# Mutating a nanobody against a DUF1858 domain-containing protein

Our target was a DUF1858 domain-containing protein from Bacillota.

Target sequence: MAFSLDSKVKDILKNPEAAAVLDKYSPDASKNPQMKLVGGLTLRKLASFPQSAFLKPHLEELEKELQAIE

Starting nanobody, numbered sequentially along the chain: QWQLVESGGGLVQAGGSLRLSCTASGFTVSTYDNGWYRQTAGNEREWVAFITRDGGTYYADSVKGRFTISRDNAKNTVYLQMNSLKPEDTAVYYCATITISGRSFLGITFYWGQGTPVTVSS

Modelled complex:
Amino acid sequence: MAFSLDSKVKDILKNPEAAAVLDKYSPDASKNPQMKLVGGLTLRKLASFPQSAFLKPHLEELEKELQAIE
Amino acid sequence: QWQLVESGGGLVQAGGSLRLSCTASGFTVSTYDNGWYRQTAGNEREWVAFITRDGGTYYADSVKGRFTISRDNAKNTVYLQMNSLKPEDTAVYYCATITISGRSFLGITFYWGQGTPVTVSS
């Protein structure tokens, strides 16, 4: 599997399919240039921030979709 | 008006230690997530460490085990303790406060200090 929640945010953003999965659960996230500044975090770590609470109910689905990308 | 002021940078020999401070005014640091970044000439800012408002700490792989981020809420100050310094740690270090508004990372915003230079000589 190419991606998971343990992928770095920068690697997710570089791949159009992975970025689209992220944008499904975090609308238009890939359009924010400030996302580069959190690119060194894994998505799991970024999602653990208290201000990322909007994403937490969706993490299982998000990971399944990321893992389905080849 | 929100301000972040870094201090504590300087010249240090490899293997040495420095403690950077970032003091906020106009807001309370413990209300938000805070971090340290660093930048070398000709490169983009590189993430170093975060401390979340609930006290969780996160580090870049290159500094894990050597750097410690902490916060003193009474002084409205975030610290970066840098131990076992290497020449590749030479950079301008920036304090940041991070906000996420709305229900998406589209709403992520950074507020920056002016930077404090650190030089690690061999």
């Amino acid at each position: 599997m190419a991606f998971s929640l343990d992928s770095k945010v920068k690697d997710i953003l570089k791949n159009p399919e992975a970025a689209a999965v992220l944008d499904k659960y975090s609308p238009d996230a890939s359009k924010n240039p400030q996302m580069k500044l959190v690119g060194g975090l894994t998505l799991r770590k970024l999602a653990s921030f208290p201000q990322s609470a909007f994403l937490k109910p969706h993490l299982e689905e998000l990971e399944k979709e990321l893992q389905a990308i080849e | 008006q929100w301000q972040l002021v870094e201090s504590g940078g300087g010249l240090v020999q490899a293997g040495g230690s420095l403690r950077l401070s970032c003091t906020a005014s106009g807001f309370t640091v413990s209300t938000y997530d805070n971090g340290w970044y660093r930048q070398t000439a000709g490169n983009e800012r590189e993430w170093v460490a975060f401390i979340t408002r609930d006290g969780g700490t996160y580090y870049a792989d290159s500094v894990k085990g050597r750097f410690t981020i902490s916060r003193d809420n009474a002084k409205n100050t975030v610290y970066l303790q840098m131990n076992s310094l290497k020449p590749e740690d030479t950079a301008v270090y920036y304090c940041a406060t991070i906000t996420i508004s709305g229900r998406s990372f589209l709403g992520i915003t950074f507020y920056w200090g002016q930077g404090t230079p650190v030089t690690v000589s061999s």

Every structure and every change in binding here came from prediction, with nothing measured.

## 1. L106T

Let's begin in the nanobody's CDR3, with L106T. The leucine lay against target D28 and N32, and its backbone hydrogen-bonded to N32.

The modelled interaction got much weaker, so the starting design remained the parent sequence. Threonine kept the backbone bond but stopped packing against N32, and nearby binder S104 lost part of its hold on target S26 and P27. Threonine branches right beside the backbone, at the beta carbon, which may have strained this loop.

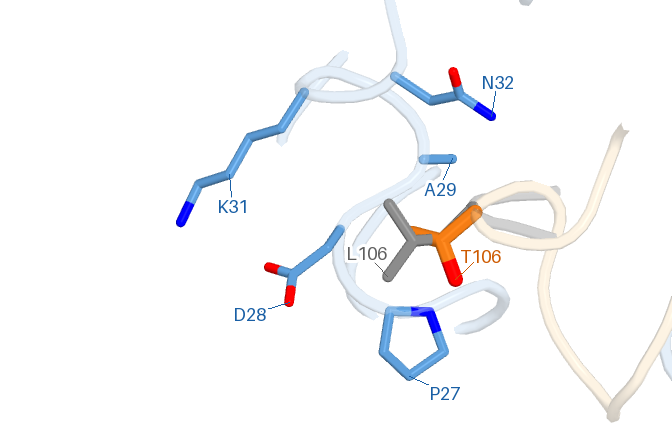
L106T beside target P27, D28, A29, K31 and N32, with the old side chain gray, the new one orange and target residues blue. Dashes in these pictures mark polar contacts in a single prediction; the description keeps to bonds found in a majority of the models.

## 2. D54Y

Over in CDR2, D54Y put an aromatic ring in place of an aspartate that rested against target P50.

This weakened the modelled interaction, and the mutation was dropped. Tyrosine met the same proline and nothing more, so it probably added bulk that this target loop had no way to bury.

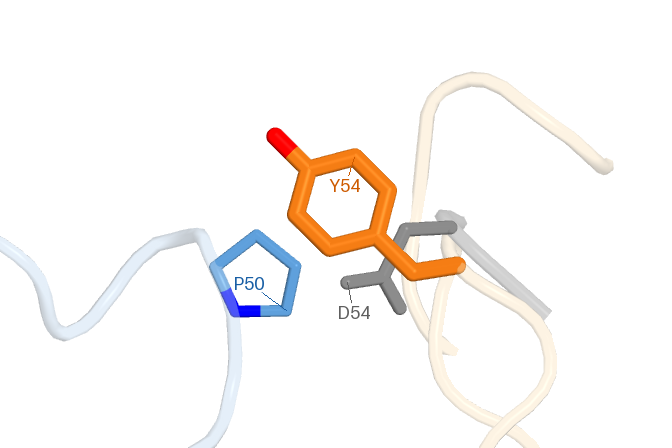
D54Y next to target P50.

## 3. S104R

Now consider S104R, in CDR3. The serine nestled against target S26 and P27, hydrogen-bonding to both backbones and to the S26 side chain.

The mutant was rejected, with a far weaker modelled interaction. Arginine made none of those bonds and only grazed target S26, P27 and F54, while binder L106 lost its packing against target N32. A short hydroxyl side chain seemed to fit where a long, charged one could not.

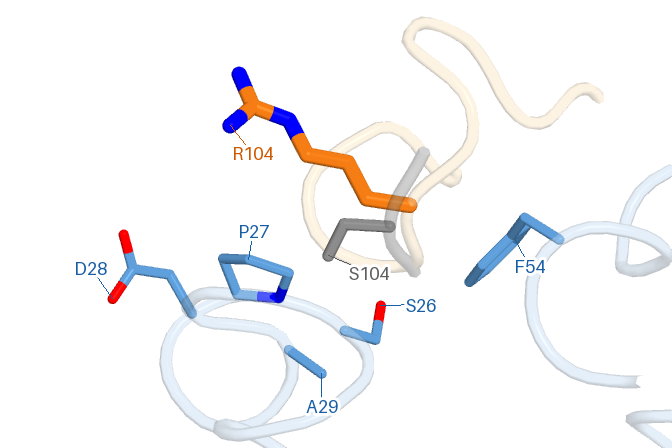
S104R with target S26, P27, D28, A29 and F54.

## 4. L106A

L106A trimmed the CDR3 leucine that touched target D28 and N32 down to a methyl group.

The modelled interaction got stronger, and this mutant became the parent sequence. Alanine kept the D28 contact and the backbone bond to N32, just as threonine had, but here binder S104 held on to all its contacts. Perhaps a small, unbranched residue suited this polar patch while leaving the loop undisturbed.

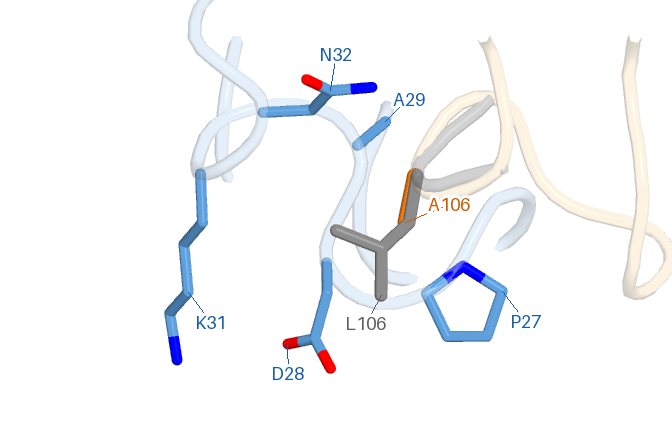
L106A with target P27, D28, A29, K31 and N32.

## 5. R53S

In CDR2, R53S shortened an arginine that leaned on target P50.

The result was a stronger modelled interaction, so R53S joined L106A in the parent sequence. Serine hardly reached P50, but D33 in the binder's CDR1 gained contact with target F49. Removing a long, flexible side chain may have let neighbouring residues settle closer.

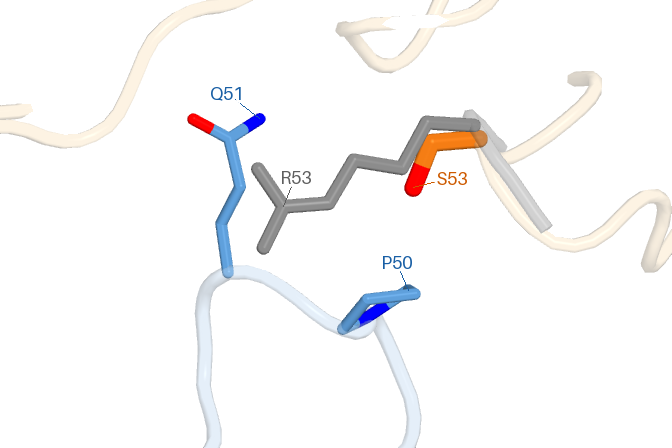
R53S near target P50 and Q51.

## 6. F105L

F105L changed a CDR3 phenylalanine surrounded by target L22, A29, M35, L46, S52, F54 and L55. Its backbone also hydrogen-bonded to target S26 and N32.

With leucine, the modelled interaction weakened, and the parent sequence kept F105. The smaller side chain still reached M35, L46, F54 and L55, but lost L22, A29 and S52, and the N32 bond went too. Apparently it could only partly fill this largely hydrophobic pocket.

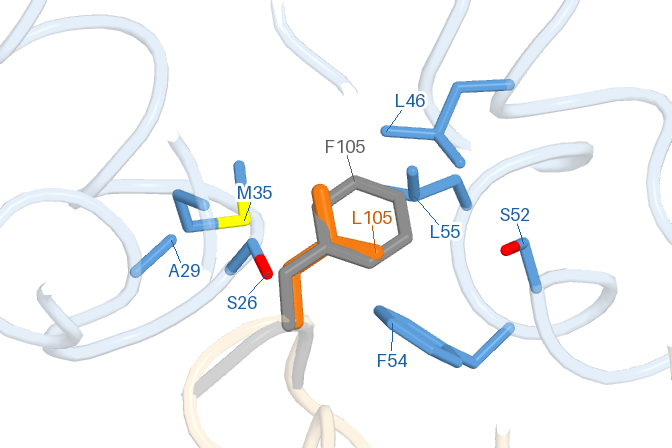
F105L among target S26, A29, M35, L46, S52, F54 and L55.

## 7. T99P

What about T99P? This CDR3 threonine made only glancing contact with target Q51.

The modelled interaction became much weaker, and threonine stayed. Proline brushed Q51 just as lightly, but further along the loop, binder F105 lost target L22 and A29. Proline restricts the backbone and lacks an amide hydrogen, so it may have bent CDR3 and shifted the ring in its pocket.

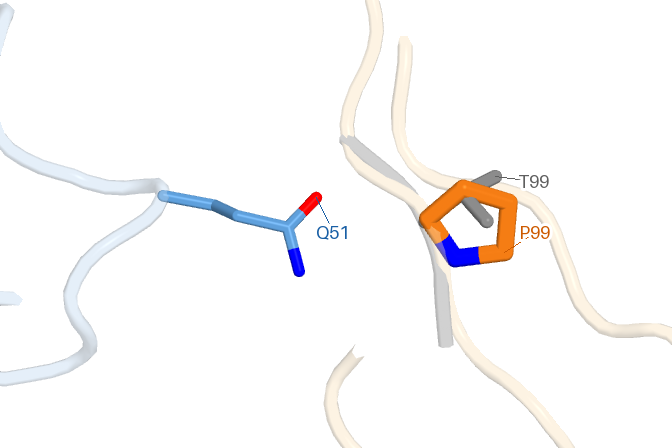
T99P beside target Q51.

## 8. R103L

R103L exchanged a CDR3 arginine, which lay against target F54, for an uncharged leucine.

The modelled interaction was about the same, and the parent sequence stood. Leucine also lay against F54, suggesting that either hydrocarbon chain could supply this contact and that the positive charge added little.

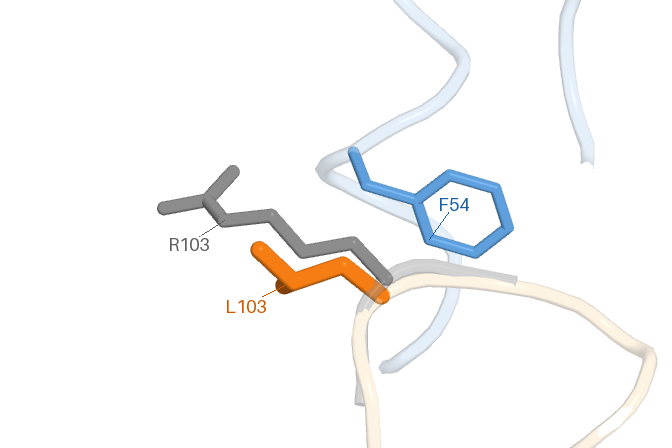
R103L beside target F54.

## 9. D54S and R103G

Here two mutations came together. D54S changed the CDR2 aspartate on target P50, and R103G removed the CDR3 side chain on target F54.

Together they strengthened the modelled interaction, and both entered the parent sequence. Yet the new residues scarcely met their partners, and binder S104 stopped packing against target P27, so the contacts did not explain the gain. Smaller residues might have relaxed the loops, but we cannot credit either mutation alone.

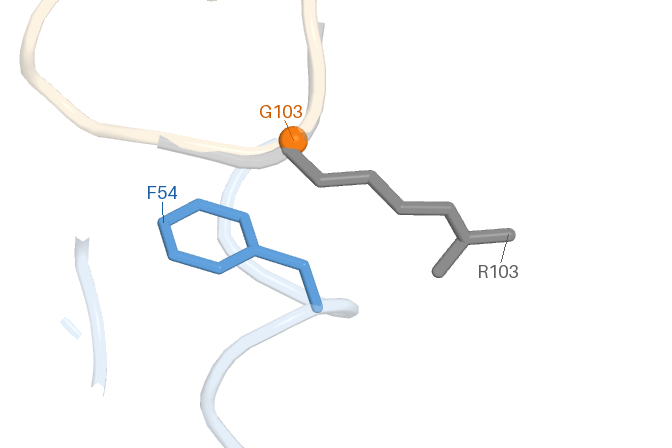
R103G beside target F54.

## 10. S104L and I108Y

This mutant paired S104L with I108Y, both in CDR3. The serine hydrogen-bonded to target S26 and P27, and the isoleucine's backbone to target N32.

A much weaker modelled interaction followed, and neither mutation was kept. Tyrosine preserved the N32 bond, reached target M35, V38 and L46, and hydrogen-bonded to target S52. Leucine touched target F54 but gave up the serine's bonds. Given S104R, that loss was the likelier cause, although the tyrosine was never tested alone.

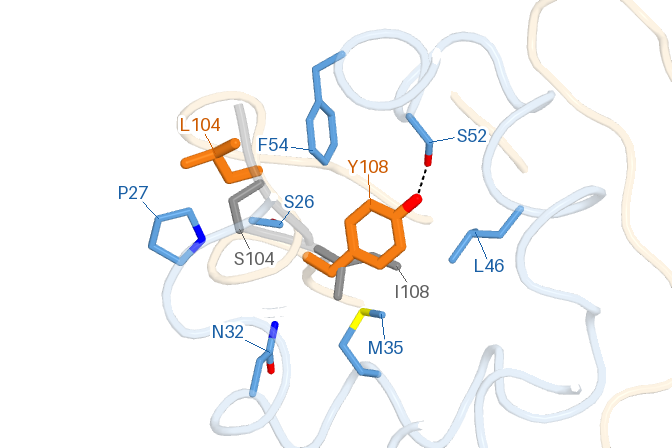
S104L and I108Y with target S26, P27, N32, M35, L46, S52 and F54.

## 11. S54N

Back in CDR2, S54N enlarged the serine that just skimmed target P50.

There was little change in the modelled interaction, so serine remained. Asparagine made fuller contact with P50, but as with the earlier tyrosine, touching the proline from here seemed to offer no advantage.

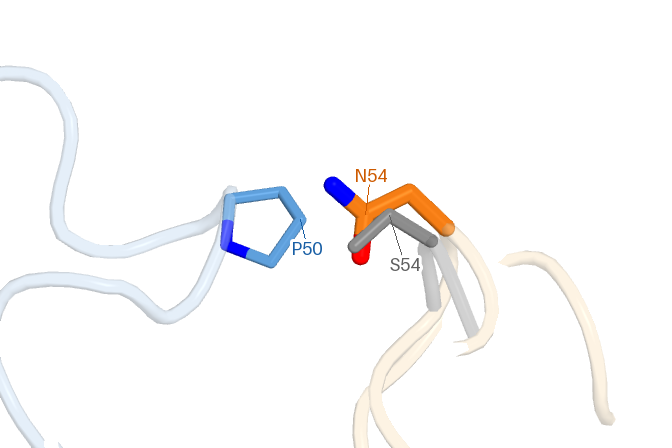
S54N next to target P50.

## 12. T99D

T99D placed a negative charge in CDR3, where threonine lightly brushed target Q51.

The modelled interaction weakened sharply, leaving the parent sequence as it was. Aspartate also made little contact with Q51, while binder S104 lost its packing against target S26 and binder I108 gained target M35. Those shifts hinted that the loop had rearranged, perhaps to accommodate the charge.

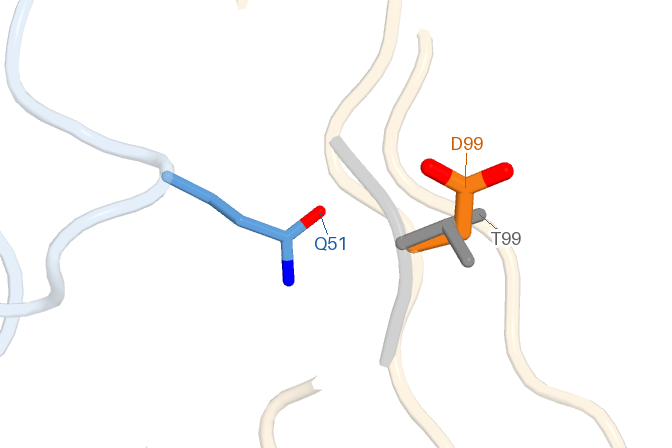
T99D beside target Q51.

## 13. F105L

F105L came up again, now in a parent sequence that included D54S and R103G. The phenylalanine still occupied its hydrophobic pocket, with backbone bonds to target S26 and N32.

Once more the modelled interaction got weaker, and the mutation was discarded. Leucine touched target S26, M35, L46 and F54, but lost L22, A29, S52, L55 and the N32 bond. The changes elsewhere had evidently not eased the need for a large side chain.

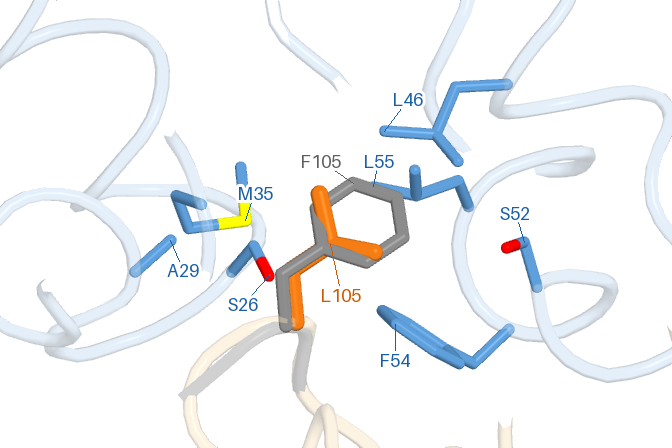
F105L among target S26, A29, M35, L46, S52, F54 and L55.

## 14. G103I

G103I put a branched hydrocarbon on the CDR3 glycine, which had minimal contact with target F54.

Glycine stayed, because the modelled interaction came out weaker. Isoleucine did pack against F54, and binder S104 regained its packing against target P27, so the contacts alone did not account for this. Possibly beta branching restricted a backbone that needed freedom to turn.

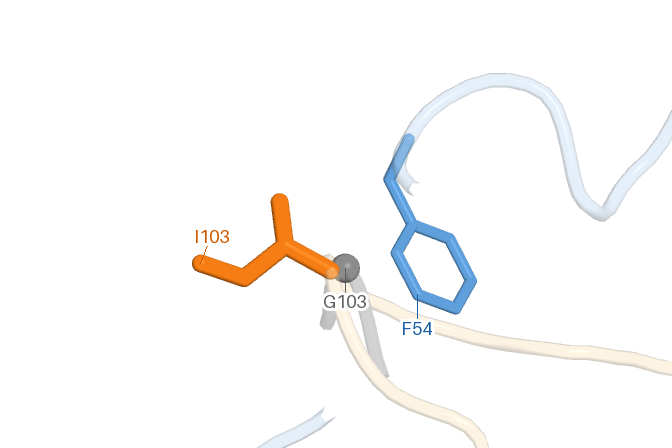
G103I beside target F54.

## 15. Y58H

Now look at Y58H in CDR2. The tyrosine lay across target K45 and F49 and hydrogen-bonded to target S48.

The modelled interaction held roughly steady, and the parent sequence kept tyrosine. Histidine retained only the K45 contact. The F49 contact and S48 bond may therefore have been worth less than they looked, since an exposed hydrogen bond has to compete with water.

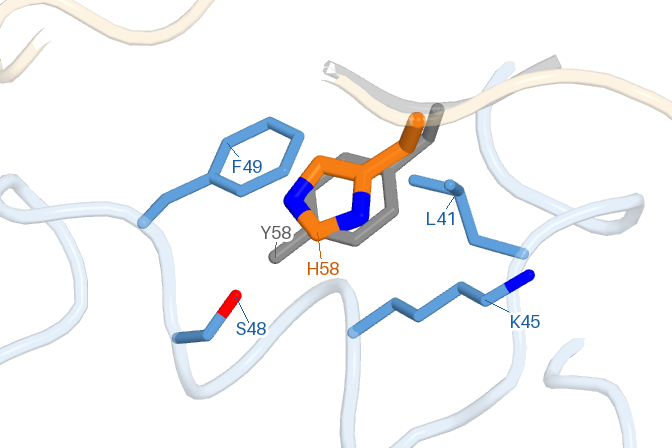
Y58H with target L41, K45, S48 and F49.

## 16. T99V

T99V swapped the hydroxyl of the CDR3 threonine for a methyl group, at the position that grazed target Q51.

This left the modelled interaction essentially unchanged, and the mutation was not adopted. Valine grazed Q51 too, and binder D33 picked up packing against that glutamine. Unlike proline and aspartate, valine shares threonine's shape, which probably mattered more here than the hydroxyl.

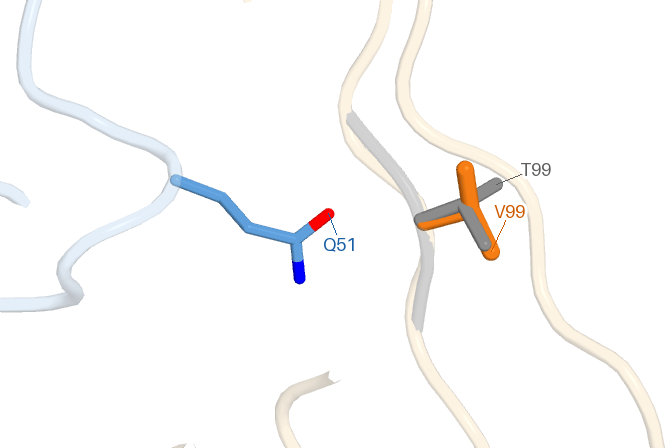
T99V beside target Q51.

## 17. I100L and F105L

I100L and F105L arrived together in CDR3. The isoleucine rested on target Q51 and bonded to it through the backbone, while the phenylalanine filled the hydrophobic pocket.

The pair made the modelled interaction far weaker and was set aside. Binder L100 kept its Q51 contacts and added target F54. Binder L105 kept both backbone bonds but lost target L22, S52 and L55. An underfilled pocket probably contributed, though without I100L alone we cannot say how the cost was shared.

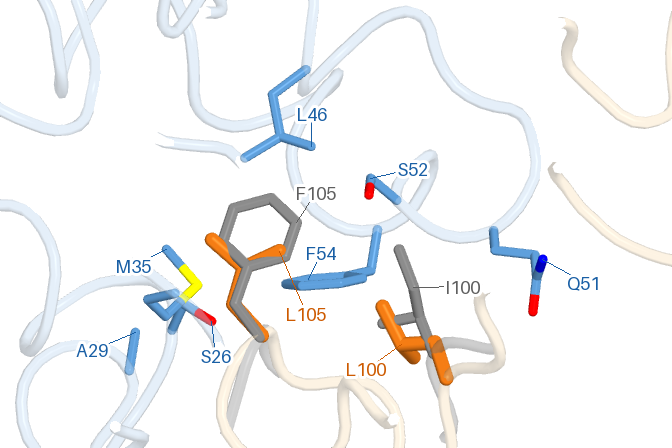
I100L and F105L with target S26, A29, M35, L46, Q51, S52 and F54.

## 18. T52L

T52L replaced a CDR2 threonine that sat against target F49 and P50.

The modelled interaction grew stronger, and the mutation was carried into the parent sequence. Leucine touched the same two residues, while binder F50 lost contact with target V38. Phenylalanine and proline rings present a nonpolar surface, which leucine likely covered better than a small, polar threonine.

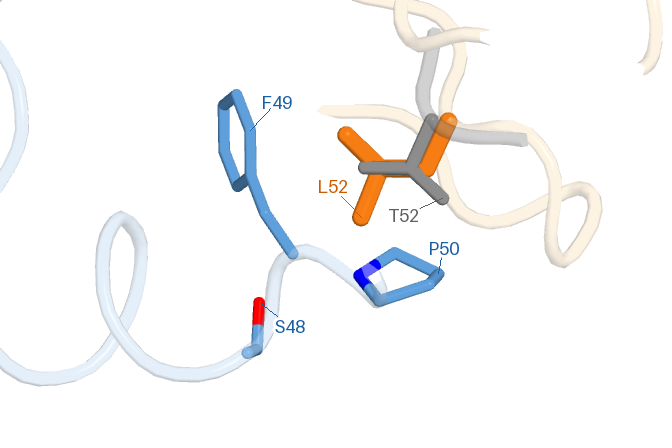
T52L with target S48, F49 and P50.

## 19. F105V

F105V put valine in place of the CDR3 phenylalanine, whose ring reached across the pocket to target L22, F54 and L55.

The modelled interaction was much weaker, and phenylalanine was retained. Valine packed against only target A29, M35 and L46, and the backbones of binder residues 105 and 108 both lost their bonds to target N32. Being shorter than leucine, it presumably left more of the pocket empty and the loop less supported.

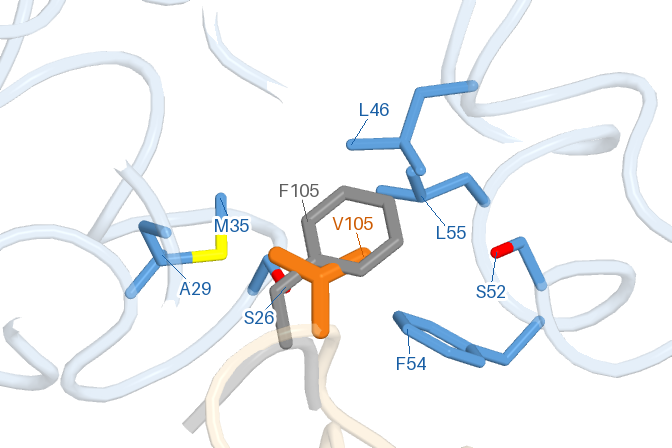
F105V among target S26, A29, M35, L46, S52, F54 and L55.

## What this target wants

The best design carried T52L, R53S, D54S, R103G and L106A, and its modelled interaction was far stronger than that of the starting nanobody.

Its sequence was: QWQLVESGGGLVQAGGSLRLSCTASGFTVSTYDNGWYRQTAGNEREWVAFILSSGGTYYADSVKGRFTISRDNAKNTVYLQMNSLKPEDTAVYYCATITISGGSFAGITFYWGQGTPVTVSS

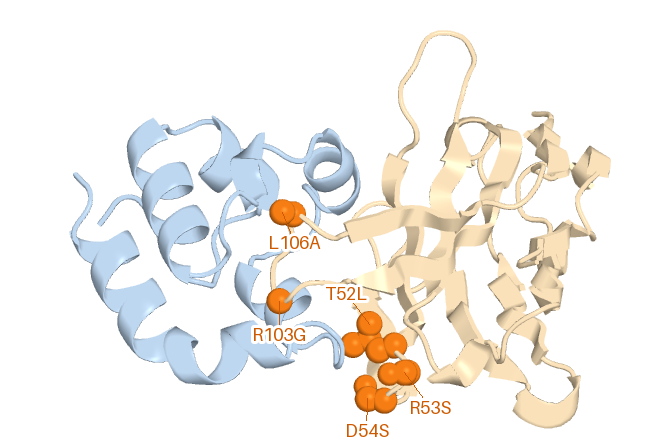
The final complex, with the target pale blue, the binder pale orange and the side chains that differ from the start as orange spheres.

So what should we take home? The predictions favored a CDR3 anchored by a large aromatic residue, F105, in the target's hydrophobic pocket, with the small hydroxyl of S104 bonding to target S26 and P27. Around those anchors they favored alanine at binder position 106 and threonine or valine at 99, in a loop whose backbone bonded to target N32 and Q51.

In CDR2, they favored leucine at 52 against target F49 and P50, and serine at 53. Serine at 54 and the CDR3 glycine at 103 were favored as a pair. Binder Y37, W47, F50, F110 and W112 covered the patch around target L37 and L41, and binder E44 formed a salt bridge with target K36, but these were never varied.

The predictions argued against shrinking binder position 105, enlarging 104, putting proline or aspartate at 99, and using threonine at 106, isoleucine at 103 or tyrosine at 54. Overall, they favored a filled pocket and intact hydrogen bonds, with small residues around the edges.